Binder Design Against a PadR Family Transcription Regulator

The site on this bacterial protein, a transcription regulator PadR N-terminal domain-containing protein, poses a mixed chemical problem. Aromatic rings and prolines lie among charged side chains, so a binder must cover nonpolar surface while accommodating groups that prefer water. All structures and binding outcomes described here come from computation, not measurement.

Target sequence: MIPSGENWKTQIRKGYIELCVLLLIRAHTRIYGFDLIEKLSVSELAVKEGTLYPLLSRMTTDGLLSANWEMEAVKGHPRKFYSLTRAGNRALDEMVGEFERMVRTFERLAQAEKGTK

Starting minibinder, 67 residues: SEQEFYNLREANSIGRNKVEYKLDLIGEKVKKSGSKKLKKRHKSIVKKVDKLFGDIWDLILEAEAEQ

Co-folded model of the target and the binder:
Amino acid sequence: MIPSGENWKTQIRKGYIELCVLLLIRAHTRIYGFDLIEKLSVSELAVKEGTLYPLLSRMTTDGLLSANWEMEAVKGHPRKFYSLTRAGNRALDEMVGEFERMVRTFERLAQAEKGTK
Amino acid sequence: SEQEFYNLREANSIGRNKVEYKLDLIGEKVKKSGSKKLKKRHKSIVKKVDKLFGDIWDLILEAEAEQ
């Protein structure tokens, strides 16, 4: 089977988006859902809301994220914020390590390719 | 304008949060019931809400790109 560029990109983006979401949440310690979606939706990643919300829900159900409601003081509407749980932080550390290993492997292979000349 | 589309995205998020908040409250009742059938139905409705508001968000971005 010869993968198309679209299929390969779709598969690799899925894991990468998950990693980036966790990194972004940890960088802000606690972030409102709108701010998170806005940052990822209009970023270079161009993550769609329809992809991101189910992902956030799954990560919360899996215990990687804590999702808490905040009501505005007077006539406020509910706002949901996300933070990493202890398990989420451990998972992120593992994911970062795995990604770094993959980058090192890629770099070594790319170097070896150039060296065969 | 850039501000007008930001305001639309914010309005979409507010609407989503109101619906999701109520669904989370219902979800706690479903969880206490112990009914696997109700849990499955609740999950299905959550997915439909996610798709609806995701589609609205995407439409706003597409409209902005036409500017």

The binder's first helix runs from target Phe34 and Glu38 to target Trp69, Pro78 and Lys80, while its second helix passes target Glu49 and Pro54. Each step edits the template, meaning the best binder so far, and is compared with it.

1. Binder Arg41, in helix 2, has no lasting contact with the target. What does R41K do? Result: The edit is predicted to be neutral, and the template stays. Lysine also makes no stable contact and keeps the positive charge, which probably explains why.

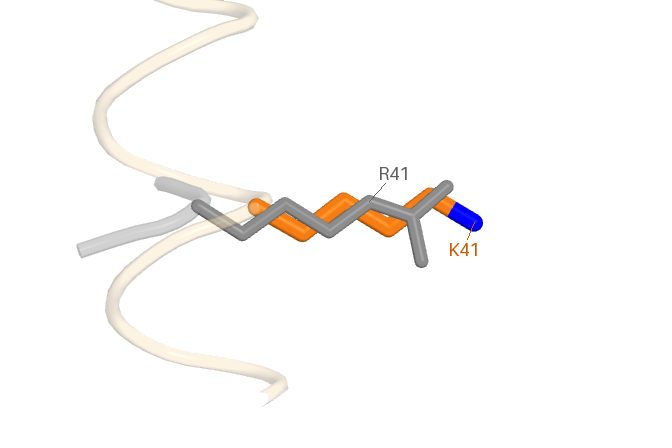
R41K, with the old side chain gray and the new one orange; target residues, blue in other close-ups, are too distant to be drawn. Dashes in these pictures mark polar contacts in a single prediction; the text goes by what most predictions agree on, which may be fewer bonds.

2. In helix 2, binder Phe53 grazes target Glu49, and binder Leu61 has no consistent partner. How does F53L/L61P fare? Result: It is computed to be unfavorable and is dropped. Leu53 lacks a stable contact, while Pro61 just reaches target Glu49. Binder Asp58 gains a hydrogen bond to the target Gly50 backbone, but binder Asp24 loses its packing against target Trp69. Proline may distort the helix, though neither edit is isolated.

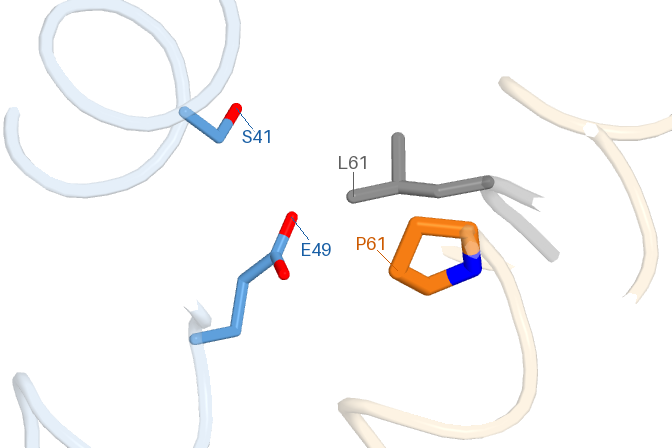
L61P with target Ser41 and Glu49.

3. Binder Arg16, in helix 1, rests against target Tyr53, and binder Phe53 lightly meets target Glu49. What follows from R16Y/F53Y? Result: The variant is far less likely to bind, by the model, and is discarded. It cannot be placed reliably, so no contacts explain the outcome. Losing a flexible cation near target Glu49 is one possible cause.

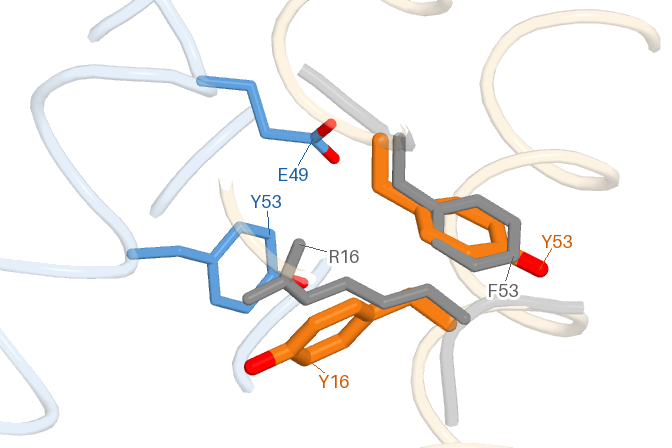
R16Y/F53Y overlaid on the template's pose, with target Glu49 and Tyr53.

4. In helix 1, binder Arg9 forms a salt bridge with target Glu38, and binder Tyr21 covers target Trp69, Met71 and Pro78. What is the effect of R9L/Y21E? Result: The pair is predicted to impair binding severely and is not kept. The bound arrangement is uncertain. Removing a charge pair and putting a carboxylate against a nonpolar patch could both contribute.

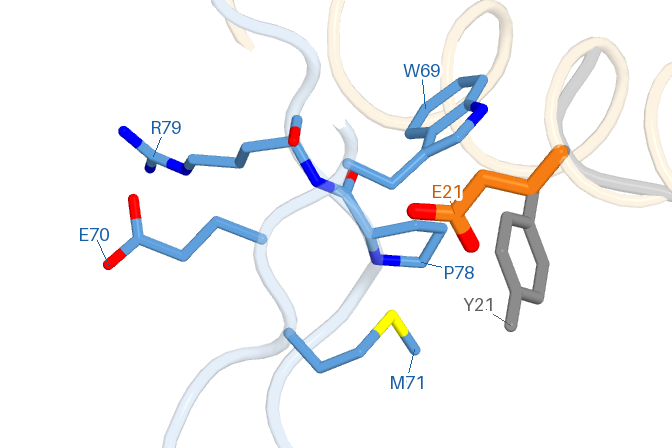
Y21E overlaid on the template's pose, with target Trp69, Glu70, Met71, Pro78 and Arg79.

5. Binder Asp24, in helix 1, lies against target Trp69, hydrogen-bonds to it and forms a salt bridge with target Lys80. How does D24W compare? Result: It is expected to be a weaker binder, so aspartate stays. Trp24 still touches target Trp69, but both polar links vanish, and binder Asp50 loses its packing on target Pro54. Aromatic bulk apparently cannot replace the carboxylate.

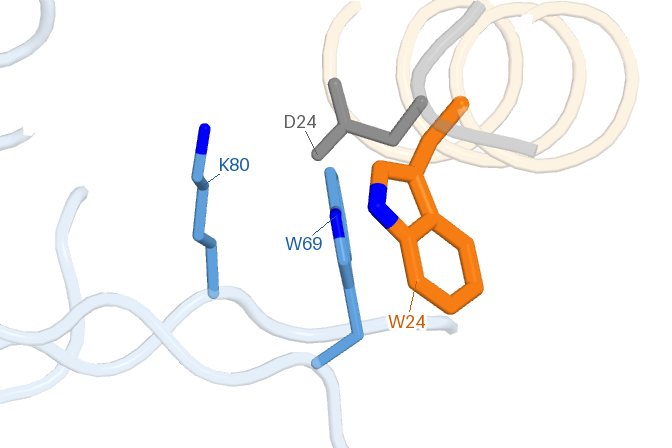
D24W with target Trp69 and Lys80.

6. Binder Glu10, in helix 1, leans on target Phe34, and binder Asp50, in helix 2, on target Pro54. What happens with E10D/D50E? Result: The exchange is predicted to be deleterious and is set aside. Asp10 still meets target Phe34, while Glu50 trades the proline contact for a hydrogen bond to target Ser57. Binder Glu20 loses its salt bridge to target Lys80. With charges unchanged, side-chain length probably matters at one or both positions.

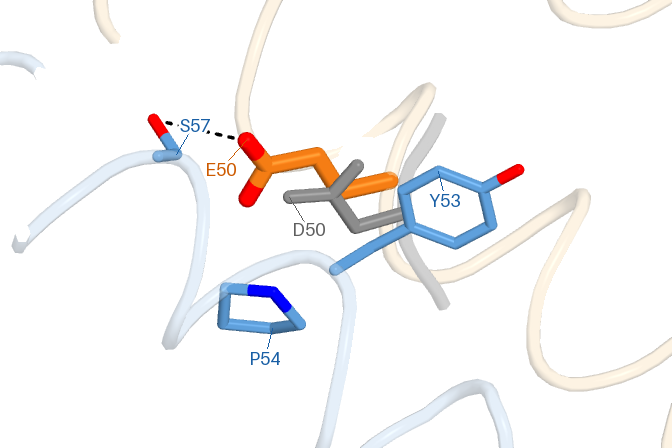
D50E with target Tyr53, Pro54 and Ser57.

7. Binder Asp24 engages target Trp69 and Lys80, while binder Phe53 skims target Glu49. What does D24I/F53R bring? Result: It is computed to be strongly unfavorable, leaving the template unchanged. No dependable complex emerges. Isoleucine cannot make aspartate's polar links, which fits step 5, but the arginine may add its own cost.

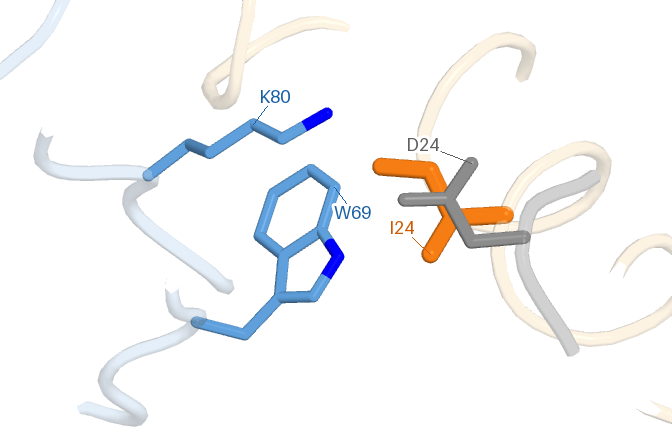
D24I overlaid on the template's pose, with target Trp69 and Lys80.

8. Binder Glu20, in helix 1, touches target Trp69 and pairs with target Lys80; binder Asp50 meets target Pro54. How does E20K/D50N do? Result: The variant is expected to be a much weaker binder and is dropped. Its position on the target is unresolved. Repulsion between the new lysine and target Lys80 is plausible, although this step cannot separate the edits.

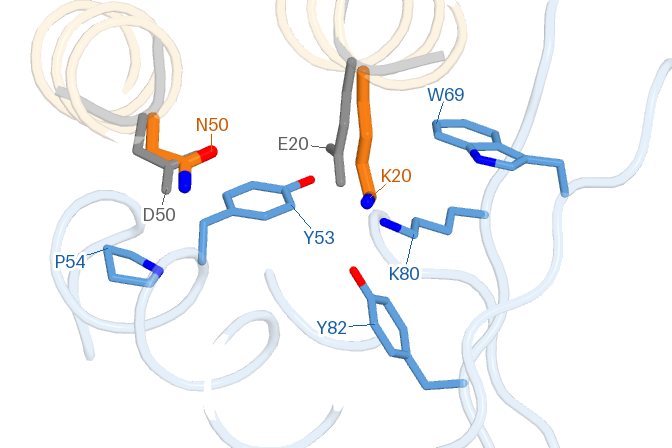
E20K/D50N overlaid on the template's pose, with target Tyr53, Pro54, Trp69, Lys80 and Tyr82.

9. Binder Ile14, in helix 1, contacts target His77, and binder Asp24 links target Trp69 and Lys80. What comes of I14L/D24V? Result: The pair is predicted to be highly deleterious and is not adopted. Leu14 and Val24 still rest on target His77 and Trp69, respectively, but position 24 loses its polar links and binder Asp50 no longer packs against target Pro54. The missing carboxylate is again a likely contributor.

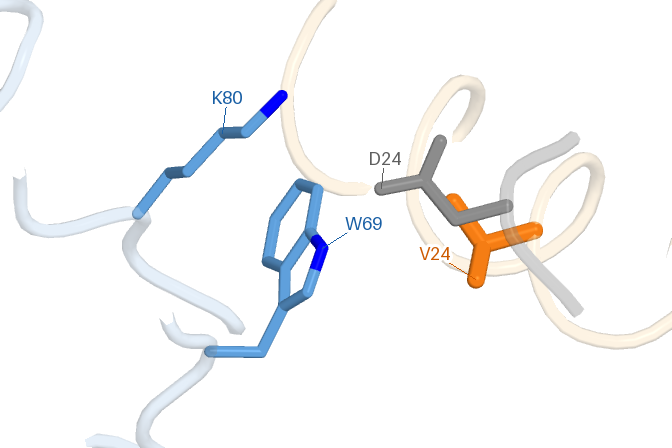
D24V with target Trp69 and Lys80.

10. In helix 1, binder Ser13 sits against target Phe34, and binder Arg16 against target Tyr53. What does S13N/R16Q change? Result: It is predicted to impair binding, and the template stands. Both contacts persist, and Asn13 adds a hydrogen bond to target Tyr53. However, binder Glu20 loses its salt bridge and binder Asp50 its proline packing. Extra bulk at 13 or lost charge at 16 may outweigh the new bond.

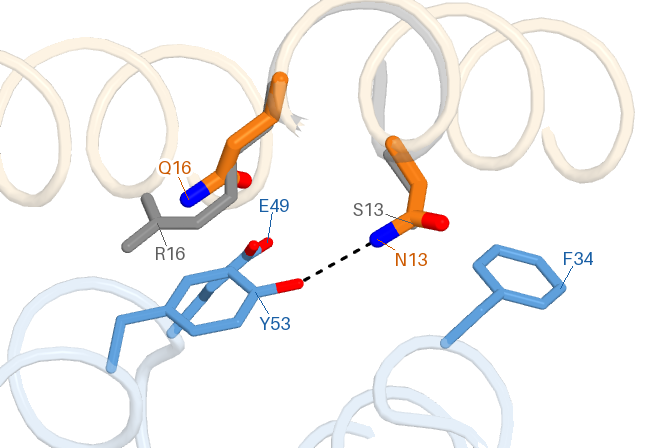
S13N/R16Q with target Phe34, Glu49 and Tyr53.

11. Binder Trp57, in helix 2, spreads across target Phe34, Ile37, Glu38, Ser41 and Glu49. How does W57H fare? Result: The edit is predicted to improve binding and enters the template. His57 packs only against target Glu49, and binder Asp50 now merely brushes target Pro54, so the contacts do not explain the gain. A smaller, more polar ring may suit a surface flanked by glutamates.

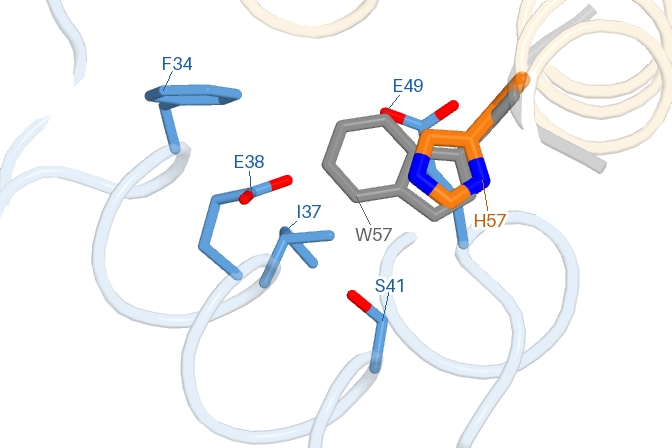
W57H with target Phe34, Ile37, Glu38, Ser41 and Glu49.

12. Binder Ile14 touches target His77. Binder Asn17, in the same helix, lies against target Trp69 and Pro78 and hydrogen-bonds to target Tyr32 and the Pro78 backbone. What follows from I14L/N17F? Result: The variant is less likely to bind, by the model, and is discarded. Leu14 only grazes target Tyr32 and Arg79. Phe17 contacts target Tyr32, Gly33, Tyr53, Trp69 and Lys80, but this broader packing may not repay the lost hydrogen bonds. The leucine could share responsibility.

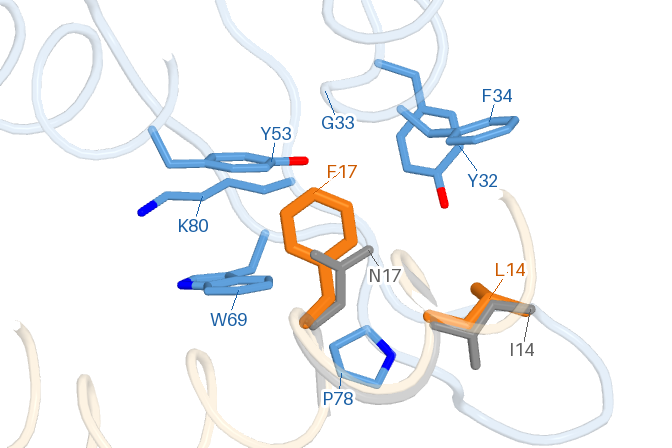
I14L/N17F with target Tyr32, Gly33, Phe34, Tyr53, Trp69, Pro78 and Lys80.

13. Binder Glu10 lies along target Phe34. What is the effect of E10Q? Result: It is predicted to be neutral, so glutamate remains. Gln10 keeps the same contact, suggesting that the ring is served by the side chain's carbon stem more than by its charge.

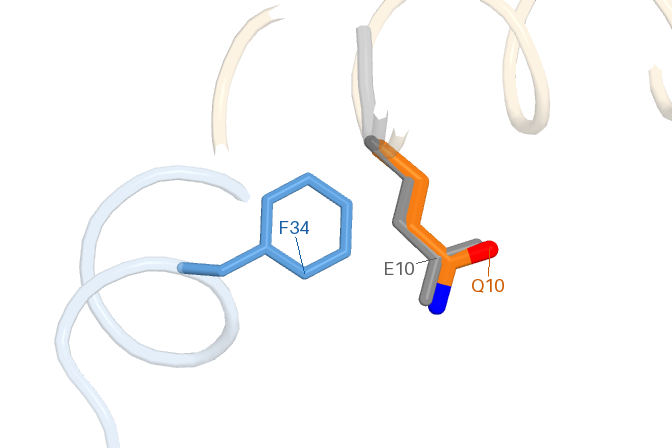
E10Q with target Phe34.

14. Binder Ser13 meets target Phe34, and binder Asp50 is in marginal contact with target Pro54. What happens with S13A/D50N? Result: The pair is computed to be favorable and joins W57H in the template. Ala13 stays against target Phe34, while Asn50 rests on target Pro54 and hydrogen-bonds to the target Gly50 backbone. Binder Glu20 loses its salt bridge to target Lys80. A methyl group plausibly suits the ring, and an amide can donate a hydrogen bond where a carboxylate cannot, but neither edit earns sole credit. The tolerance of D50N here points toward E20K as the trouble in step 8.

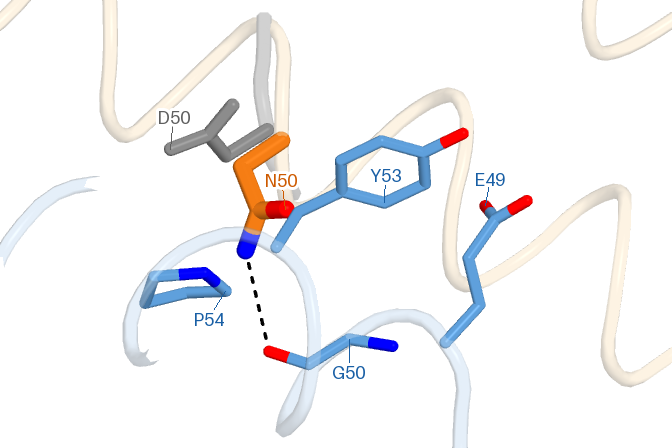
D50N with target Glu49, Gly50, Tyr53 and Pro54.

15. Binder Asn17 hydrogen-bonds to target Tyr32 and the Pro78 backbone while touching target Trp69 and Pro78. How does N17M compare? Result: It is expected to be a weaker binder, and asparagine is retained. Met17 contacts target Tyr53, Trp69 and Pro78 without either hydrogen bond. Binder Arg9, Lys18 and Tyr21 lose packing against target Glu38, His77 and Met71, respectively. The amide probably helps hold the whole helix in position.

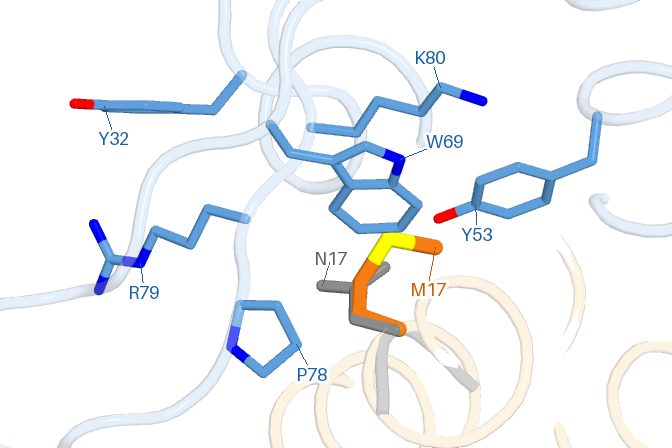
N17M with target Tyr32, Tyr53, Trp69, Pro78, Arg79 and Lys80.

16. Binder Ser44, in helix 2, has no persistent target partner. What does S44K do? Result: Computed binding is essentially unchanged, and the edit is not carried forward. Lys44 finds no partner either, presumably because it lies outside the interface.

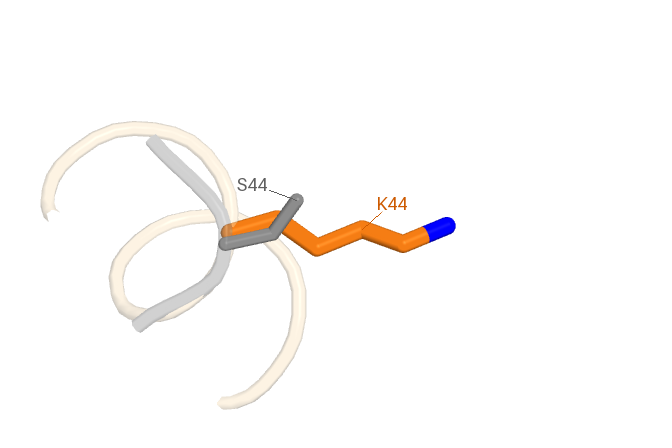
S44K, with no target residue near enough to be drawn.

The best design overall carries S13A/D50N/W57H. It is expected to be a much stronger binder than the starting design, and its interface is modelled with confidence.

Final sequence: SEQEFYNLREANAIGRNKVEYKLDLIGEKVKKSGSKKLKKRHKSIVKKVNKLFGDIHDLILEAEAEQ

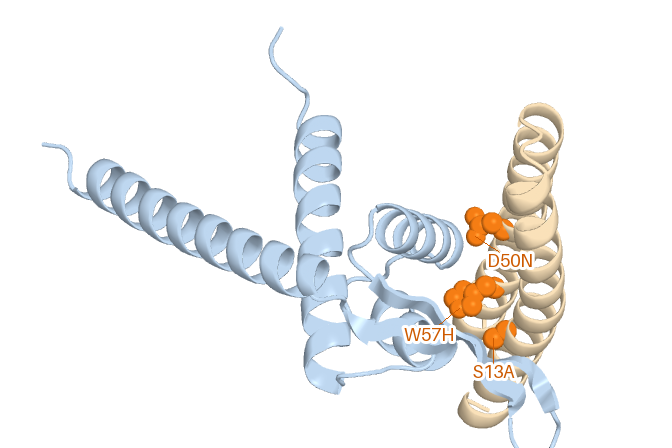
The final complex, with the target pale blue, the binder pale orange and the S13A/D50N/W57H side chains as orange spheres.

The predictions favor a first helix that combines specific polar links with packing. Binder Asn17 supplies an amide for target Tyr32 and the Pro78 backbone, and binder Asp24 a carboxylate for target Trp69 and Lys80; single edits support both. Binder Tyr6, Glu10 (or glutamine) and a small Ala13 cover target Phe34, while binder Ile14, Lys18 and aromatic Tyr21 together cover target Trp69, Met71, His77 and Pro78. Binder Arg9 and Arg16 offer positive charges to target Glu38 and Glu49. On helix 2, the model prefers histidine to tryptophan at 57 and, in combination with Ala13, asparagine at 50.

The predictions disfavor hydrophobic replacements at binder positions 17 and 24. Paired edits also suggest, less firmly, avoiding lysine at 20, glutamate at 21, proline in helix 2 and the loss of either interface arginine. At this site, predicted binding appears to depend more on well-matched polar groups than on larger side chains.